User: The target is an AtuA-like ferredoxin-fold domain-containing protein from bacteria.

Target sequence: MKLREIAHSRTGDKGNTSNISLIAYRAEDYEVLKEKITAEKVKSWFADIVTGDVVRYELPSIGALNFVMYGALGGGVTRSLALDMHGKGLSSAILDIDI

Starting minibinder: DEEEELEAELAENPESNDGDGNVKRLITAFVDGEVVFFALNALGNVYVYTPNGAFRISKGELHLLRRLYRIYESRLSPEDVREFLEFIEEVAAQ

Folding the sequences together gives this model.
């Protein structure tokens, strides 16, 4: 099952950090996200472009997890030819994770 | 100190799960290198997530959000100042 089936996402960039918010569609889906989608899993998923730490923050009142990725723009997401060649941003790419 | 007083006032309205789950906007700010999140939901309520706790600023309490901006302003990057002011304008338009 793909992550996009139970969540949607948003991205934001601030200098050389990147932020992905992963927002569950339903409350029971939030608990699945919390169990399955760790900072380590996200760092692994983006290993080719993230040079620093990934920190996960829990936002239970809005059913969301927020991932801050340090060094994610150490050439910029828009400067990464691999991501540009695939036509996907970080928010779209995270939703391809299998759960 | 003024930040402690505001945090105490915000704690009188603790985070609750009674709002609309639809998030209209979420921004991230770095205050002296620490991460703070602000989320606006479809009902016009603002959720603030800080290292010291999570708080709700209700639709009629915009002055509290403006006070928080004034406390944080000198500790934010220029990019974060711009984004926070845009967020305040969006909340005010609710």
């Amino acid at each position: 099952m793909k992550l996009r089936e139970i969540a949607h996402s948003r991205t934001g960039d601030k200098g050389n950090t990147s932020n992905i918010s992963l927002i569950a569609y339903r409350a029971e889906d939030y608990e699945v996200l919390k169990e399955k989608i760790t900072a380590e899993k996200v760092k692994s998923w983006f290993a080719d472009i993230v040079t620093g730490d990934v920190v996960r923050y829990e936002l239970p009142s809005i059913g969301a997890l927020n991932f801050v990725m340090y060094g994610a723009l150490g050439g910029g997401v828009t400067r990464s030819l691999a991501l540009d060649m695939h036509g996907k941003g970080l928010s779209s790419a995270i939703l391809d994770i299998d759960i | 100190d003024e930040e402690e007083e505001l945090e105490a006032e915000l704690a009188e309205n603790p985070e609750s799960n009674d709002g609309d789950g639809n998030v209209k906007r979420l921004i991230t700010a770095f205050v002296d290198g620490e991460v703070v999140f602000f989320a606006l939901n479809a009902l016009g309520n603002v959720y603030v997530y800080t290292p010291n706790g999570a708080f709700r600023i209700s639709k009629g309490e915009l002055h509290l959000l403006r006070r928080l901006y004034r406390i944080y302003e000198s500790r934010l990057s220029p990019e974060d100042v711009r984004e926070f002011l845009e967020f305040i304008e969006e909340v005010a338009a609710q």

All structures and effects here come from comparing computed predictions, not from measurement.

With the starting binder as the reference, what does F30L/Y47N do to the interaction?

Advisor: It is predicted to loosen it. In the reference, binder F30 rests against target K14 and V68, and binder Y47 against target S61 and I62. The variant cannot be placed reliably. Losing aromatic surface may be the cause, but neither substitution can be blamed alone.

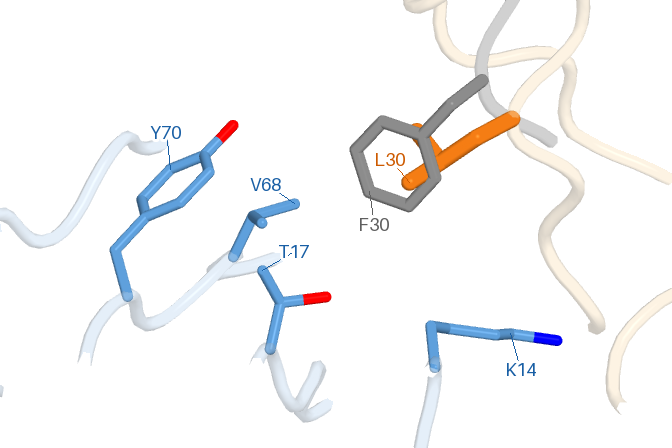
F30L beside target K14, T17, V68 and Y70, with the old side chain gray, the new one orange and target residues blue. Only one of the repeated predictions is pictured each time, with dashes for its possible hydrogen bonds; the description keeps to bonds found in a majority of the models.

User: Would swapping the reference for the E15S design improve our hit?

Advisor: No, the predicted change is lateral. Serine in this loop keeps glutamate's hydrogen bond to target S61 but gives up the packing against it.

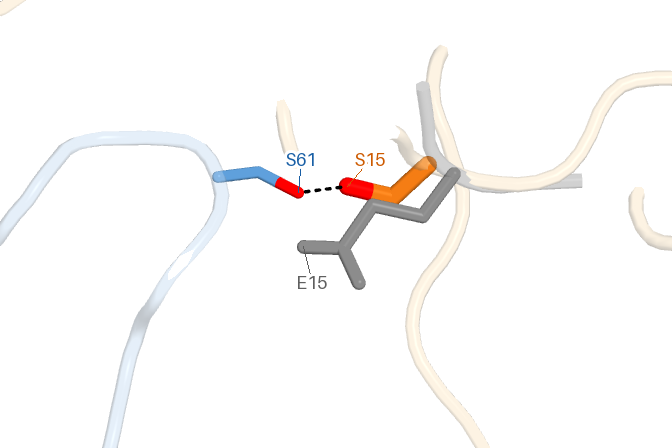
E15S beside target S61.

User: Say whether S16A/N17T raises binding.

Advisor: It doesn't; predicted binding is flat. Before and after, both loop positions only graze target S61, with position 17 also skimming target P60.

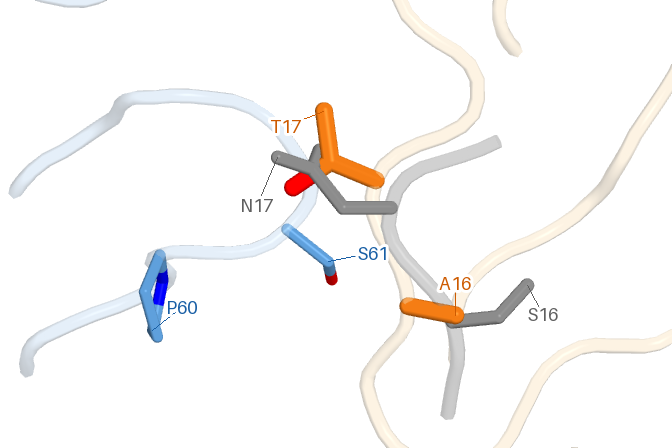
S16A/N17T near target P60 and S61.

User: Does the binder bind better with D20I?

Advisor: Yes, far better in the prediction, and this becomes the reference. The loop aspartate has no stable contact, whereas isoleucine nestles against target R26, A27, I62 and G63. A branched hydrocarbon probably suits their nonpolar surfaces better than a charge that prefers water. Binder G19 also gains a backbone hydrogen bond with target S61.

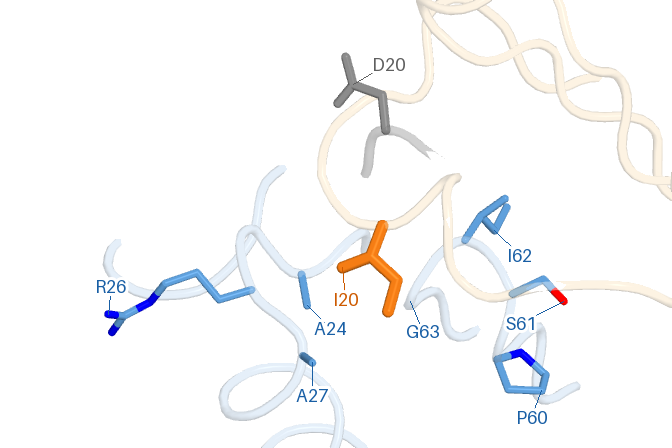
D20I near target R26, A27, I62 and G63, with the old binder laid onto the new pose.

User: What does G19E do to the interaction?

Advisor: Nothing notable; the modelled interaction holds. Glutamate loses the backbone bond with target S61 and merely brushes it, suggesting that this bond is dispensable.

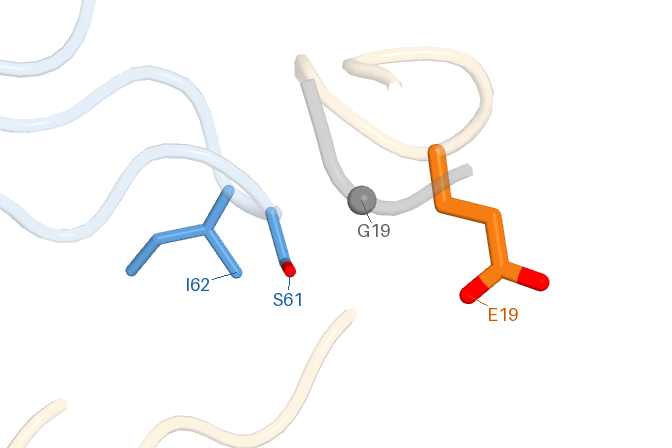
G19E beside target S61 and I62.

User: Would the L26Q design be an improvement?

Advisor: No, a large predicted setback. Binder L26, on the first strand, lightly touches target S21, L59, I62 and N66, and the glutamine variant has no dependable placement. Such light contacts hardly explain the size of the loss, though a polar amide may be costly to bury there.

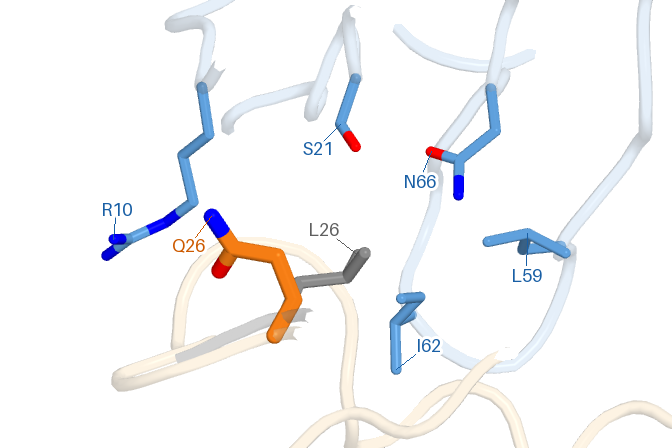
L26Q laid onto the earlier pose, near target S21, L59, I62 and N66.

User: Does G21I/Y49R raise binding?

Advisor: No, it sharply lowers predicted binding. The binder's loop loses the backbone bond from G21 to target A24, along with G19's bond to target S61 and I20's contact with target R26. On the third strand, arginine keeps Y49's contact with target L59 but not its hydrogen bond to the S61 backbone. Either substitution could be responsible.

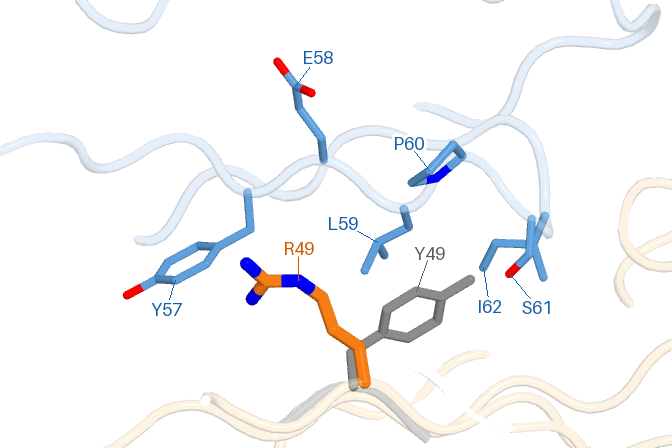
Y49R near target L59, P60 and S61.

User: Is the target bound better with V23W?

Advisor: No, the prediction is far worse. In the loop, binder V23 fits against target I23 and I62 and makes a backbone hydrogen bond to target R10. Tryptophan lies against target H8, R10 and I23 but loses that bond and the I62 contact. Binder Y47 also leaves target I62, so the bulky ring probably disturbs the surrounding fit.

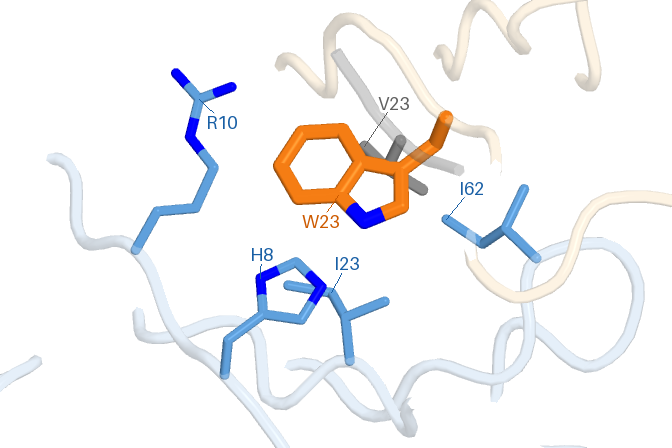
V23W among target H8, R10, I23 and I62.

User: Say what V35P does to the interaction.

Advisor: It tightens the predicted interaction and joins D20I in the reference. Valine, on the second strand, contacts target Y57, while proline reaches both Y57 and V68. Its compact ring may seat the sheet better: binder L26 gains packing with target I62, and binder F30 with target T17 and V68. However, binder F37 leaves V68, and binder V23 loses its bond to target R10.

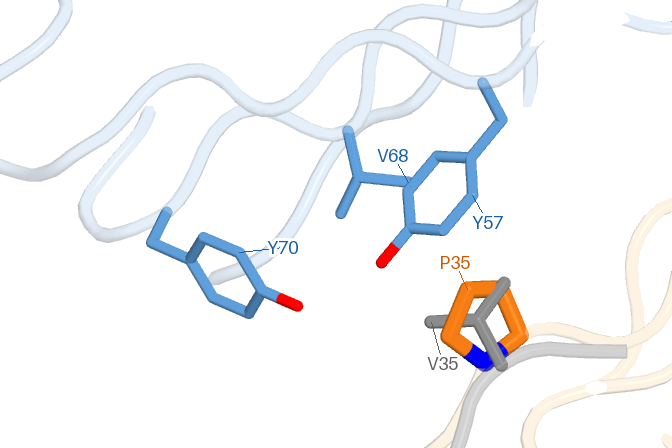
V35P beside target Y57, V68 and Y70.

User: Would moving to N17Y/F37N improve our hit?

Advisor: No, it is a computed setback. Tyrosine turns a glancing loop contact into packing with target A27, Y30 and E31, plus hydrogen bonds to target E31 and P60. On the second strand, asparagine hydrogen-bonds to target N66 but loses F37's contact with target Y57. The lost aromatic packing may outweigh the gains, though the two effects are not separated.

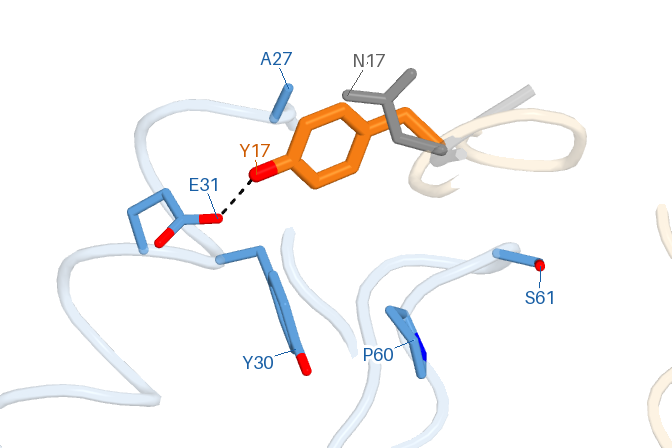
N17Y near target A27, Y30, E31 and P60.

User: Say whether E15H raises binding.

Advisor: It doesn't; expected binding stays level. Binder E15 has no lasting contact in this reference, while histidine leans on target S61 and hydrogen-bonds to it. These added contacts bring no evident benefit.

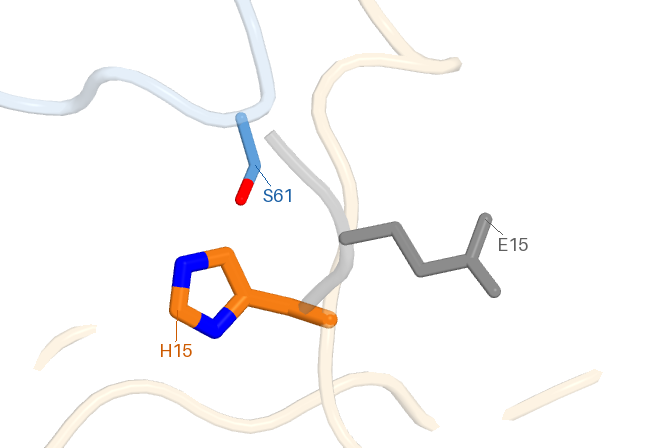
E15H beside target S61.

User: Does the binder do better with N17D/I20A?

Advisor: No, it is predicted to bind worse. Aspartate loses N17's faint contacts. Alanine makes a backbone bond with target S61 but gives up isoleucine's packing against target R26, A27, I62 and G63. Given the D20I result, that packing is the likelier cause, though I20A is not tested alone.

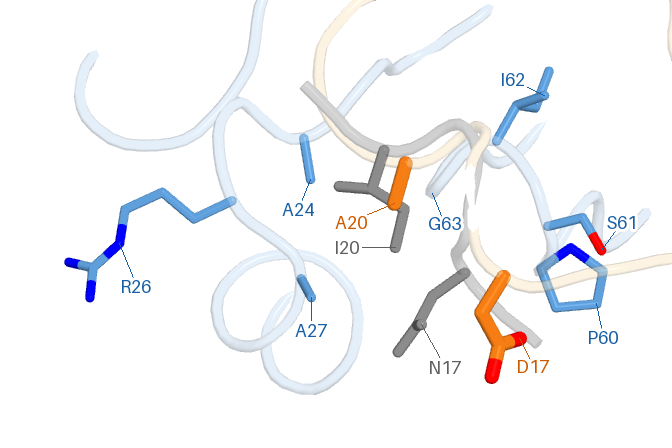
N17D/I20A near target R26, A27, S61, I62 and G63.

User: How does N17S affect the interaction?

Advisor: The predicted interaction holds steady. Asparagine only skims target A27, P60 and S61, and serine skims S61, so little seems to be at stake.

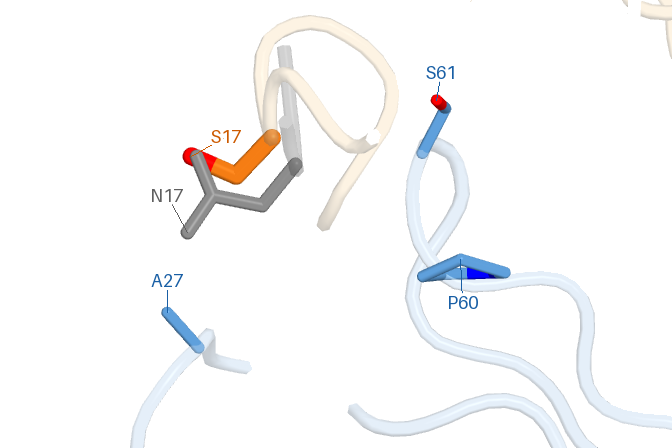
N17S near target A27, P60 and S61.

User: Would replacing the reference with the P35Q design help?

Advisor: No, it is a major setback in the prediction. Glutamine still contacts target Y57 and V68, but binder T28 loses its hydrogen bond and packing with target N19, and binder L26 slips off target I62. This suggests that position 35 influences how the neighboring strand sits.

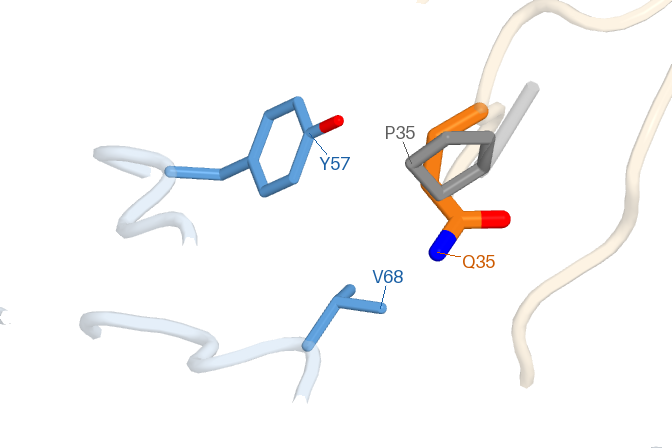
P35Q beside target Y57 and V68.

User: Does A29L/Y47H raise binding?

Advisor: It does, as modelled, and both substitutions enter the reference. On the third strand, histidine keeps tyrosine's packing against target S61 and I62 and adds a hydrogen bond to S61. On the first strand, leucine just reaches target K14, where alanine has no regular contact. Binder I20 loses its contact with target G63. The new bond is a plausible contributor, but the credit belongs to the pair.

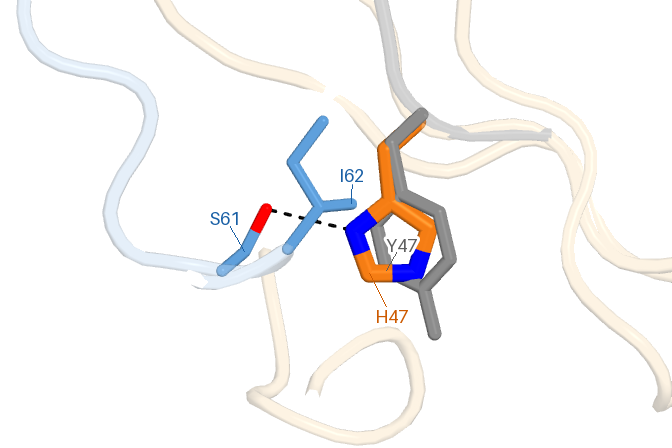
Y47H beside target S61 and I62.

User: Does the binder bind better with D80P?

Advisor: No, predicted binding is far worse. Binder D80, on the third helix, forms a salt bridge with target K14, while proline makes no stable contact. Binder T28 also loses hydrogen bonds to target K14 and N66. Both the missing charge and proline's tendency to disrupt helices may contribute.

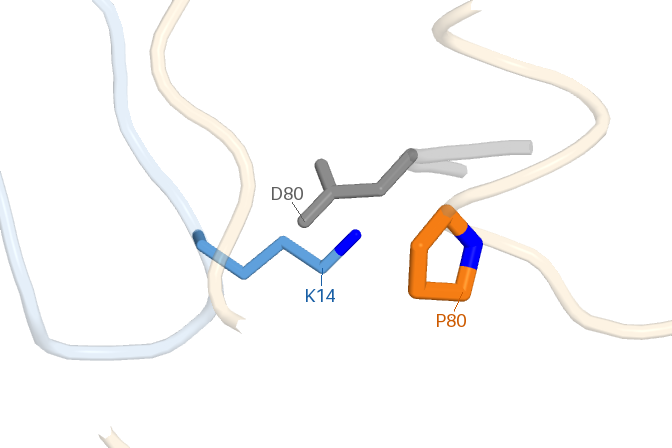
D80P near target K14.

User: What does G19L do to the interaction?

Advisor: It loosens the computed interaction. Leucine loses the backbone bond with target S61 and finds no replacement. Since G19E loses the same bond without penalty in an earlier reference, the contacts alone don't explain this.

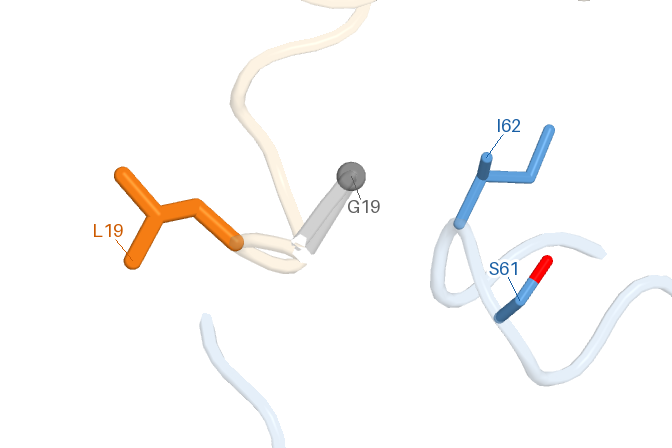
G19L near target S61 and I62.

User: Would the N17K design improve our hit?

Advisor: No, it is predicted to be a sideways move. Asparagine grazes target P60 and S61, and lysine only S61, with no evident partner for its charge.

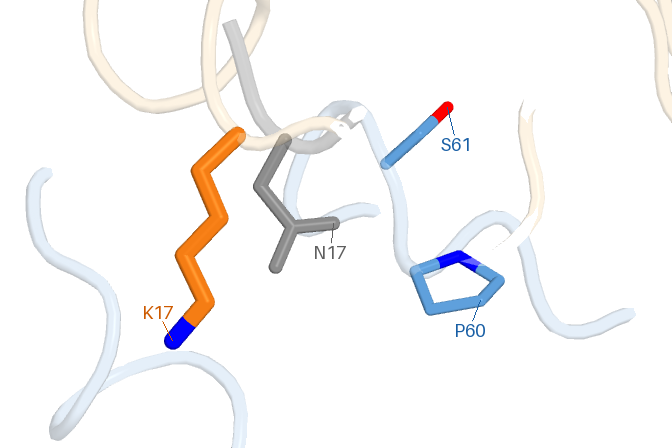
N17K near target P60 and S61.

User: Which design is best overall, and what does this target want from a binder?

Advisor: The best is D20I/A29L/V35P/Y47H, predicted to bind far better than the start, with a confidently modelled interface.

Its sequence: DEEEELEAELAENPESNDGIGNVKRLITLFVDGEPVFFALNALGNVHVYTPNGAFRISKGELHLLRRLYRIYESRLSPEDVREFLEFIEEVAAQ

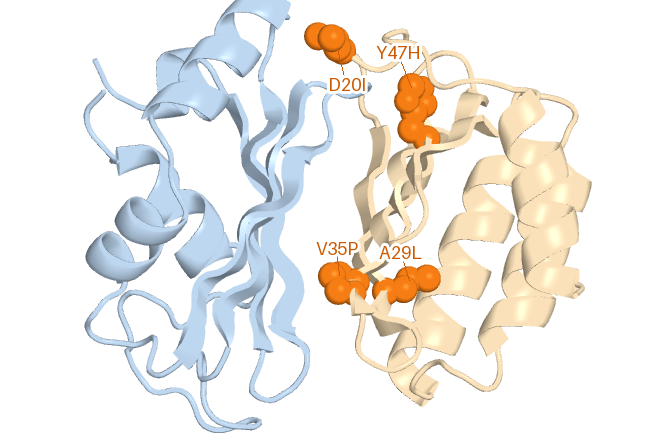
The final complex, with the target pale blue, the binder pale orange and side chains that differ from the start as orange spheres.

The predictions favor nonpolar cover around target I62: a branched hydrophobic residue at binder position 20, which gives the largest gain, a compact valine at 23 and leucine at 26. Over target Y57 and V68 they favor proline at binder position 35. Aromatic rings at 30 and 37 seem worth keeping, though that evidence comes from paired substitutions.

The favored design surrounds this packing with polar contacts. Binder H47 and Y49 hydrogen-bond to target S61, binder T28 bonds to target K14, N19 and N66, and the acidic binder residues D80 and E83 pair with target K14.

The predictions argue against tryptophan at binder position 23, glutamine at 26 or 35, proline at 80, leucine at 19 and the G21I/Y49R pair. Substitutions confined to binder positions 15 to 17 make little predicted difference, even when they add contacts.